# Mutations in a minibinder against HbbU

The target is the DNA-binding protein HbbU: MARKTEKLTKAQIVENISQHCDLSKKDIQFVIDSFFSEVKRALVEGKTVELRGFGTFEIRVRKGRDRARNPKTGEIVKVEDHGVAVFRPGKELKDSVWNVRM

The starting binder is: SEEEEIRRLREELAELRDELYSLVSGRRGRTPEERQAYFFFAAALEVIAASGNPELMRRAAALGRRLLERASS

Backbone model:
């Protein structure tokens, strides 16, 4: 079954959770916002965030290049070493999405 | 002190997290959607506990307690 690129918004996530637990949308919004703020803060500090049954957020350093070609302009520029935020799915998530078709 | 409050809140949040995780794995009469909500809250409490922000932590603990009370009834 092919899937189009549909978006699930934060507002839709809050609504969905509110249908399955006895908390207000305001309280659910607070928890979601606080969660993502803390994940971002941890990553900025160079920490990993391991989420049981889901996966791990971490920062990896990507090596720079002294002479990299800008694919749009053809200009040669220096690219410095830099951090890249990555997500590493855990086994359960990897298994769950194995058969998804795009 | 603020440091003592943060320590106490982390202990409380860890206990709430563990109780929520037990509902994810151990309850047979709950829908997958309810279990997903409990999973999210357990993960969120763990992350918020690491914040060291006592206002966020107090509010998260109150919500976790409320969620567990209703899940138990």
């Amino acid at each position: 079954m092919a899937r189009k690129t549909e978006k699930l918004t934060k507002a839709q996530i809050v609504e969905n959770i509110s249908q399955h637990c006895d908390l207000s949308k305001k309280d659910i919004q607070f928890v979601i916002d606080s969660f993502f703020s803390e994940v971002k803060r941890a990553l900025v500090e160079g920490k990993t965030v391991e989420l049981r049954g889901f996966g791990t957020f971490e920062i990896r350093v990507r090596k720079g290049r002294d002479r990299a070609r800008n694919p749009k302009t053809g200009e040669i520029v220096k690219v410095e070493d830099h951090g890249v935020a990555v997500f590493r799915p855990g086994k359960e998530l990897k298994d769950s999405v194995w058969n998804v078709r795009m | 002190s603020e440091e003592e409050e943060i320590r106490r809140l982390r202990e409380e949040l860890a206990e709430l997290r563990d109780e929520l995780y037990s509902l994810v794995s151990g309850r047979r009469g709950r829908t997958p959607e309810e279990r997903q909500a409990y999973f999210f809250f357990a993960a969120a409490l763990e992350v918020i506990a690491a914040s060291g922000n006592p206002e966020l932590m107090r509010r998260a603990a109150a919500l976790g307690r409320r969620l567990l009370e209703r899940a138990s009834s």

The structures and all effects on binding described here come from a prediction model, so they are plausible estimates and have not been measured.

Trial 1. A43N, in the binder's second helix, is predicted to be advantageous. The alanine only grazes the target's F35 and L51, whereas the asparagine rests against L51 and hydrogen bonds to the backbone of target R52. Binder F41 also picks up target I17. The gain probably comes from a side chain long and polar enough to reach that backbone. This design becomes the reference.

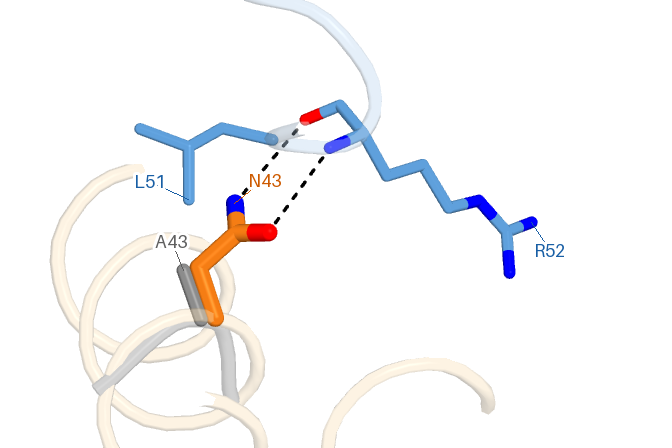
A43N beside target L51 and R52, with the old side chain in gray, the new one in orange and target residues in blue. Dashes in these pictures mark polar contacts in a single prediction; the text goes by what most predictions agree on, which may be fewer bonds.

Trial 2. F40L, F41I and R70V together rank far lower than the reference. In helix 2, L40 trades the phenylalanine's contacts with target V31, I32 and F35 for I17. I41 only skims target C21 and L23, where F41 lay against both and also reached I17 and V31. In helix 3, V70 still meets target D22. The smaller side chains seem to underfill a broad hydrophobic surface, though no mutation is tested alone.

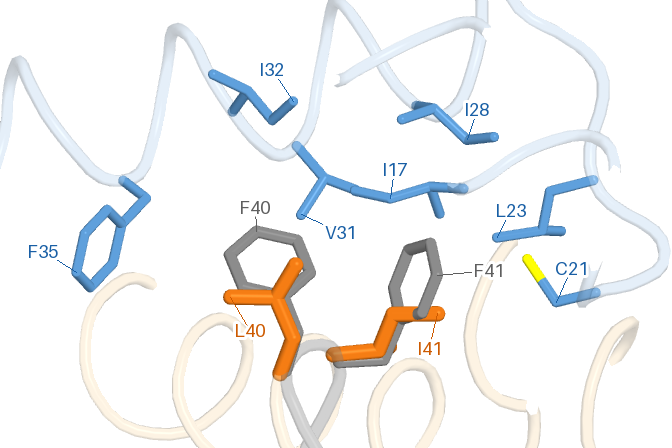
F41I and F40L with target I17, C21, L23, V31, I32 and F35.

Trial 3. The combination A37E, F41Y, V47I and R59L is predicted to be severely damaging. The model finds no reliable placement for the binder, so the new contacts are unknown. In the reference, A37 sits near target I17, F41 covers the hydrophobic patch around L23, V47 meets F35, and R59 meets F30. A charge and a hydroxyl near that patch could be costly to bury, but this is conjecture.

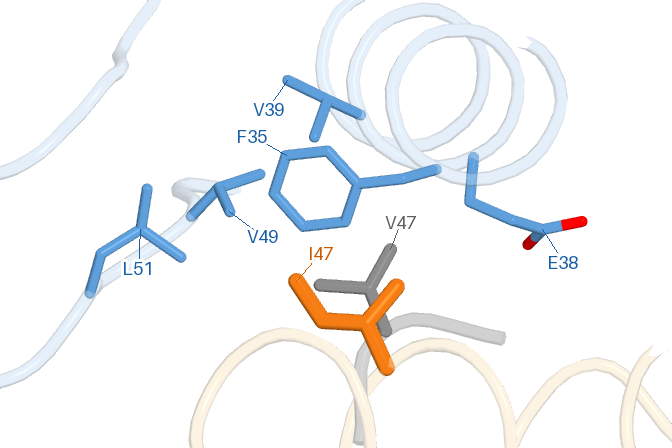
V47I with target F35, E38, V39, V49 and L51.

Trial 4. With V47E, L56F and R59Y, the design ranks much lower. E47 keeps target F35 and adds V49, placing a carboxylate against nonpolar side chains. F56 and Y59 both stay on target F30, and Y59 hydrogen bonds to D27. Further along helix 3, binder L63 loses F30, while R66 and L67 lose L23. Either the misplaced charge or the crowding of rings around F30 could be responsible.

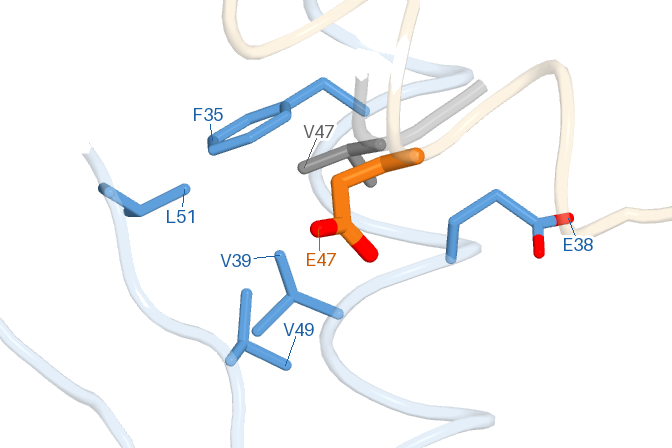
V47E with target F35, E38, V39, V49 and L51.

Trial 5. L67E, late in helix 3, is predicted to be damaging. The leucine lies against target C21 and L23. The glutamate keeps C21 and hydrogen bonds to the backbone of D22, but gives up L23, and binder F41 loses target I17. The new bond apparently does not make up for less hydrophobic cover and a negative charge beside the acidic D22.

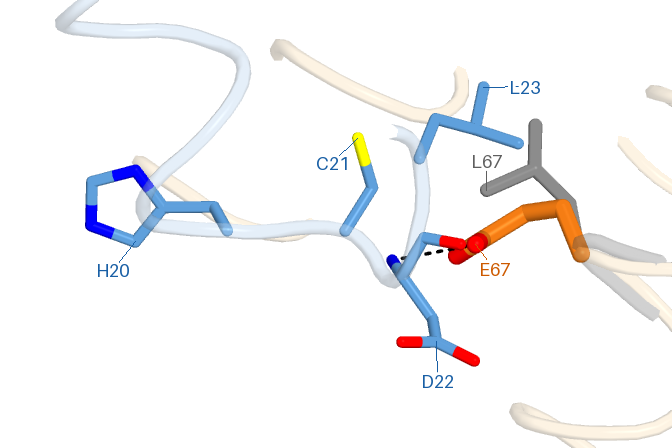
L67E with target H20, C21, D22 and L23.

Trial 6. Y21N, L56Y, R59I and L63K rank far lower as a set. No dependable complex emerges. The mutations remove the helix 1 ring that rests on target R52 and replace the helix 3 side chains gathered on target F30, one of them with a new charge. Which change matters most cannot be determined.

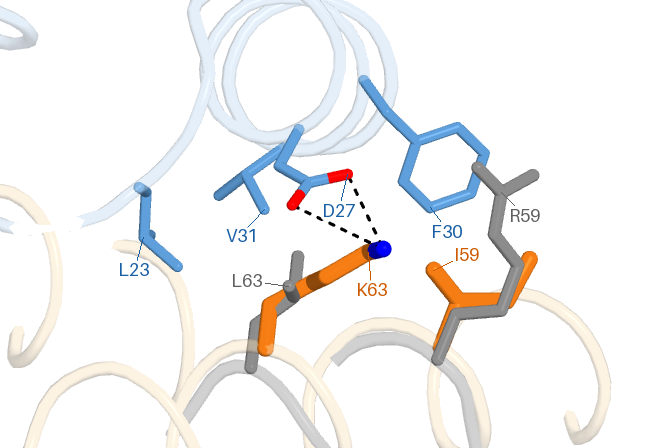
L63K and R59I with target L23, D27, F30 and V31.

Trial 7. Y21F, S25D, E33P and A50G are jointly predicted to be advantageous. F21 lies on target R52 as the tyrosine did, and D25 forms a salt bridge with that arginine where the serine had no lasting contact. P33 keeps target H20 at the start of helix 2, a place that often suits proline, although binder E34 loses H20. Position 50 stays clear of the target. The salt bridge is an appealing explanation, but it is not isolated. All four mutations enter the reference.

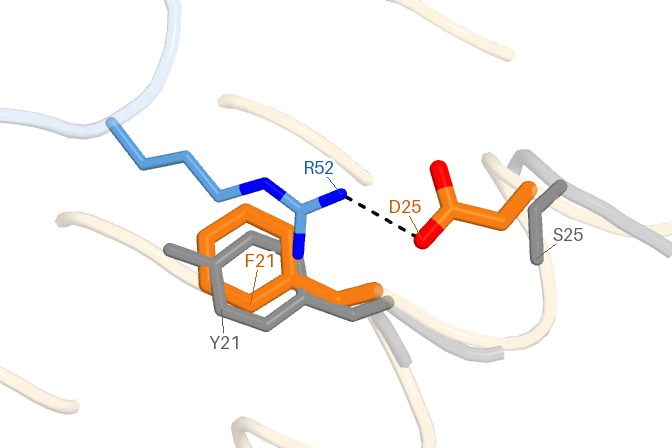
Y21F and S25D with target R52.

Trial 8. A large drop in rank follows N43F, R59L and R70Y. F43 touches target L51, R52 and F54 but cannot make the asparagine's hydrogen bond to the backbone. Y70 meets target C21 and D22 without the arginine's salt bridge to D22. L59 stays on target F30, while binder L63 slips off it. The added nonpolar contact seems a poor exchange for the polar interactions lost.

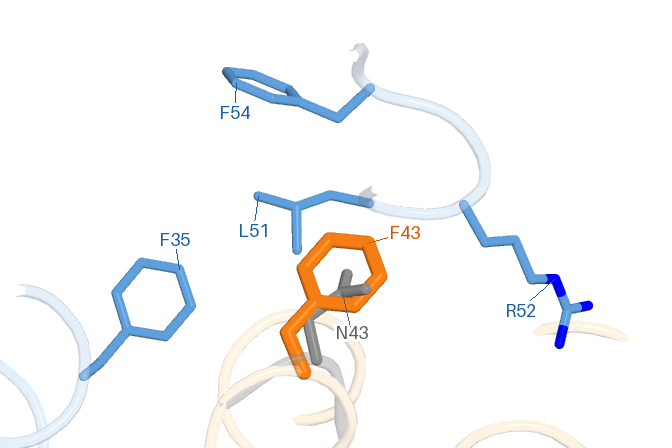
N43F with target F35, L51, R52 and F54.

Trial 9. F41L, A44P, R59K and R66I are predicted to be strongly damaging. L41 makes only glancing contact with the phenylalanine's patch, and binder F40 loses target V31, I32 and F35. P44 touches V31 and F35, but a proline in mid-helix may distort helix 2. K59 keeps target F30 and adds a salt bridge to D27, and I66 keeps L23. The harm therefore more likely arises in helix 2.

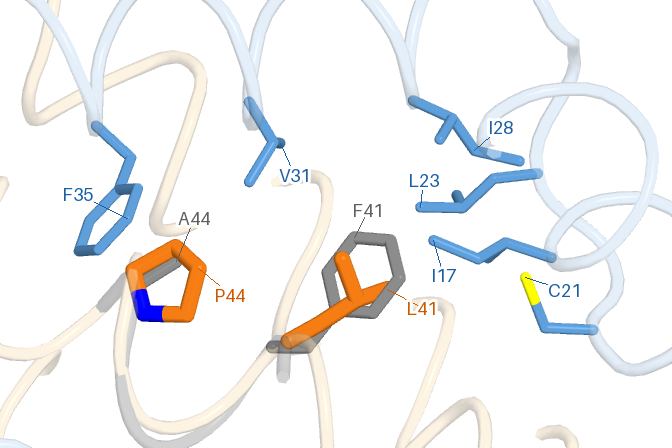
F41L and A44P with target I17, C21, L23, V31 and F35.

Trial 10. A60V is predicted to be tolerated, ranking about level with the reference. Alanine and valine alike only brush target F30 from helix 3. Binder E34 regains target H20, while F41 loses I17 and L63 loses F30. The extra bulk brings no evident benefit, and A60 stays.

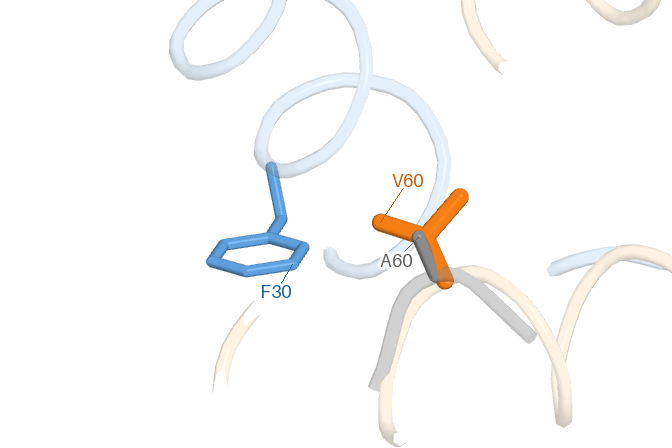
A60V beside target F30.

Trial 11. L67V leaves the rank essentially unchanged. The leucine touches target C21 in the current reference, whereas the valine touches L23, which binder L63 now reaches too. One hydrophobic contact appears to substitute for another. The reference is unchanged.

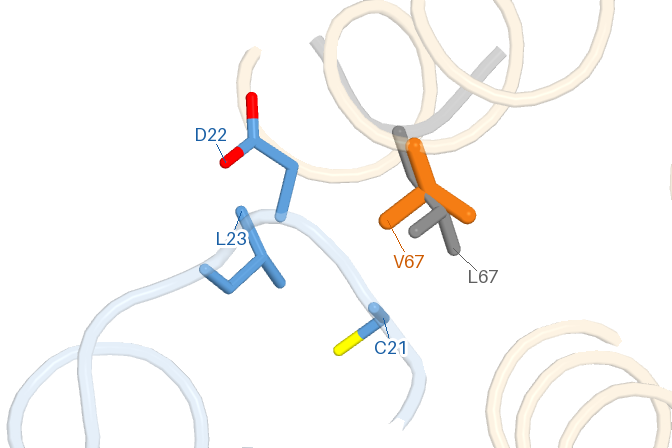
L67V with target C21, D22 and L23.

Trial 12. The design carrying F40L, S51I, R59M and L67F ranks far lower. Its position on the target is too uncertain to read contacts from. The mutations remove the ring covering target V31, I32 and F35, put a nonpolar side chain where serine met E38, and alter the residues facing F30 and C21. F40L also appears in trial 2, which makes it a suspect without proving it the cause.

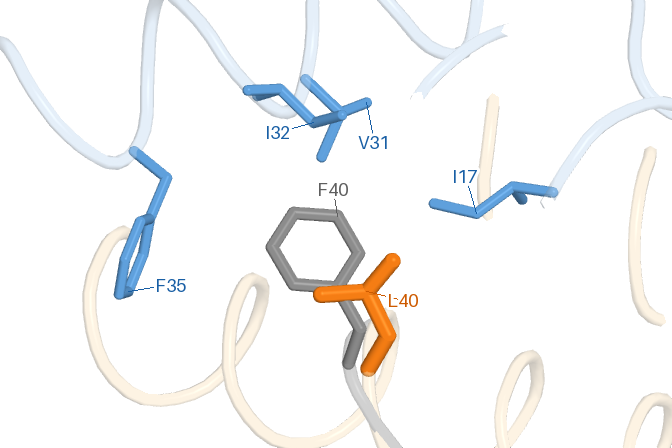
F40L with target I17, V31, I32 and F35.

Trial 13. N43E, R59Y and A60Y are predicted to be damaging. E43 preserves the hydrogen bond to the backbone of target R52, and Y59 adds one to D27. Y60 reaches well beyond the alanine, bonding to target S34 and the backbone of V31. However, binder D25 loses its salt bridge to R52, and F40 loses V31 and I32. Y60 may be competing with F40 for space at V31.

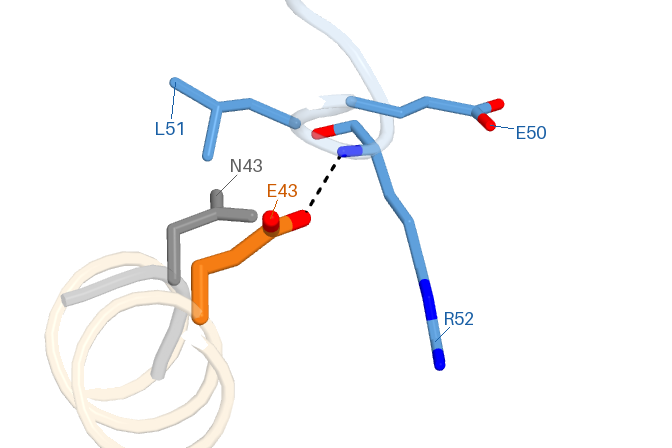
N43E with target E50, L51 and R52.

Trial 14. L67T ranks lower than the reference. The threonine gives up the leucine's contact with target C21 and hardly reaches L23. Valine, of nearly the same shape, is tolerated here, while glutamate is not. Together these single mutations suggest that position 67 needs a nonpolar side chain more than a particular length.

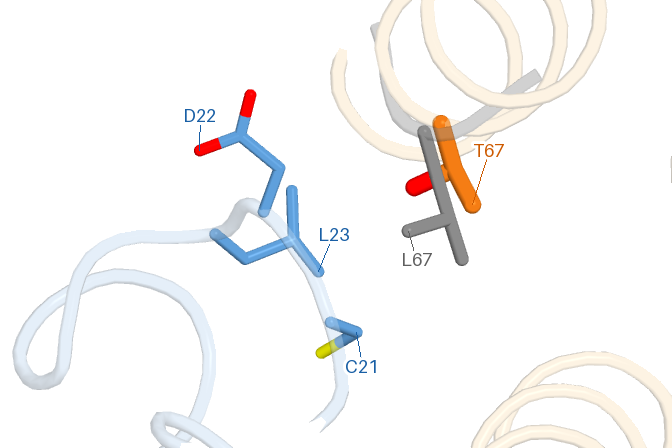
L67T with target C21, D22 and L23.

Trial 15. A37V, L56V and L67V rank higher together. V37 settles against target I17, which the alanine only approached. V56 keeps target F30 and drops the leucine's contact with the charged E38, and V67 moves from C21 to L23. Binder F40 shifts from target F35 to I17, I48 takes up F35, and E34 regains H20. Since L67V alone is neutral, the gain plausibly involves position 37 or 56. This design becomes the reference.

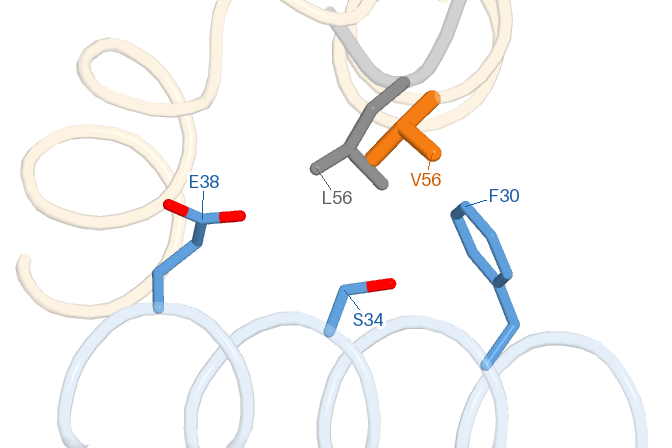
L56V with target F30, S34 and E38.

Trial 16. F40Y, R59K and R66Y are predicted to be damaging. Y40 holds none of the phenylalanine's contacts with target I17, V31 and I32, perhaps because its hydroxyl is ill suited to burial. K59 keeps target F30 but loses the salt bridge to D27. Y66 touches D22 and L23 but lacks the arginine's bridge to D27 and its bond to the D22 backbone. Both hydrophobic packing and charge pairing suffer, and their shares cannot be separated.

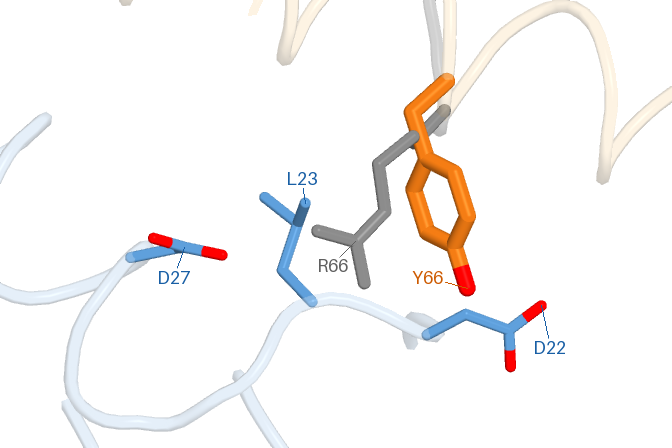
R66Y with target D22, L23 and D27.

Trial 17. F40Y, A44M, V47T and R59L rank much lower. The binder shifts on the target, and Y40 leaves its hydrophobic patch to graze F54. M44 and T47 remain on target F35, though position 47 loses E38. L59 touches D27 and F30 without a salt bridge. Binder P33 and E34 lose target H20, and V37 loses I17, while R66 gains a bridge to D22. The hydroxyl at 40 or the bulk at 44 may displace helix 2.

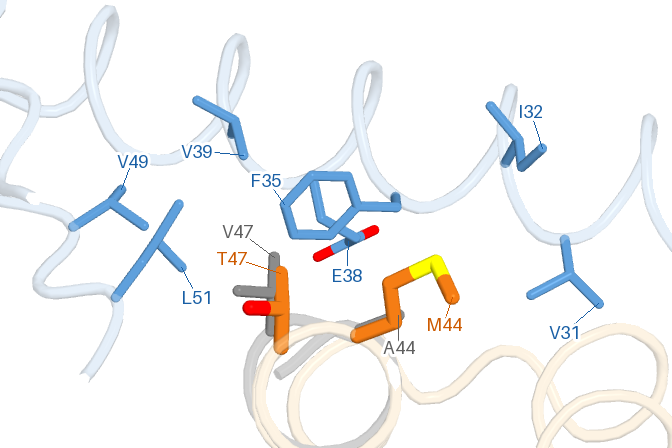
V47T and A44M with target V31, F35, E38, V49 and L51.

The best design is that of trial 15, which carries Y21F, S25D, E33P, A37V, A43N, A50G, L56V and L67V. It ranks far higher than the start, and its interface is predicted with confidence.

Its sequence is: SEEEEIRRLREELAELRDELFSLVDGRRGRTPPERQVYFFFANALEVIAGSGNPEVMRRAAALGRRVLERASS

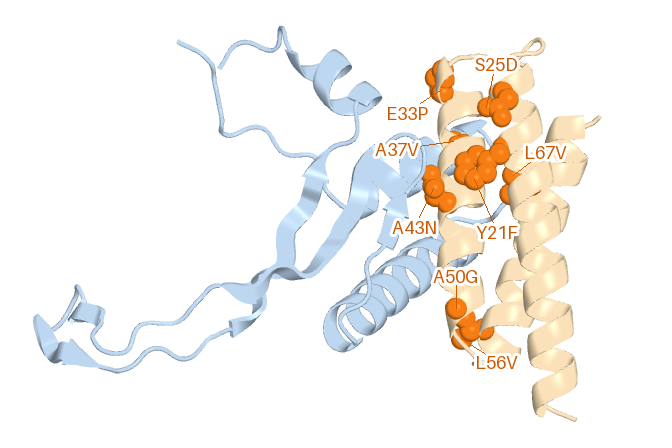
The final complex, with the target in pale blue, the binder in pale orange and side chains that differ from the start as orange spheres.

The predictions favor a hydrophobic core on helix 2, with binder F40 and F41 covering target I17, L23, V31 and I32. Compact nonpolar residues surround it: V37 on target I17, and A44, V47 and I48 on F35. On helix 3, V56 and L63 cover target F30, and valine or leucine suits position 67 beside C21 and L23.

At the edges, the favored side chains complement the target's charges and exposed backbone. Target R52 receives binder F21 and F39, a salt bridge from D25, and a backbone hydrogen bond from N43. Binder R59, R66 and R70 pair with the acidic target residues D27 and D22.

The clearest thing to avoid is a polar residue at position 67. The predictions also disfavor designs that replace F40, F41 or those arginines, add large rings near target F30, or put proline in the middle of helix 2. Those warnings are less certain, because each comes from mutations made in combination.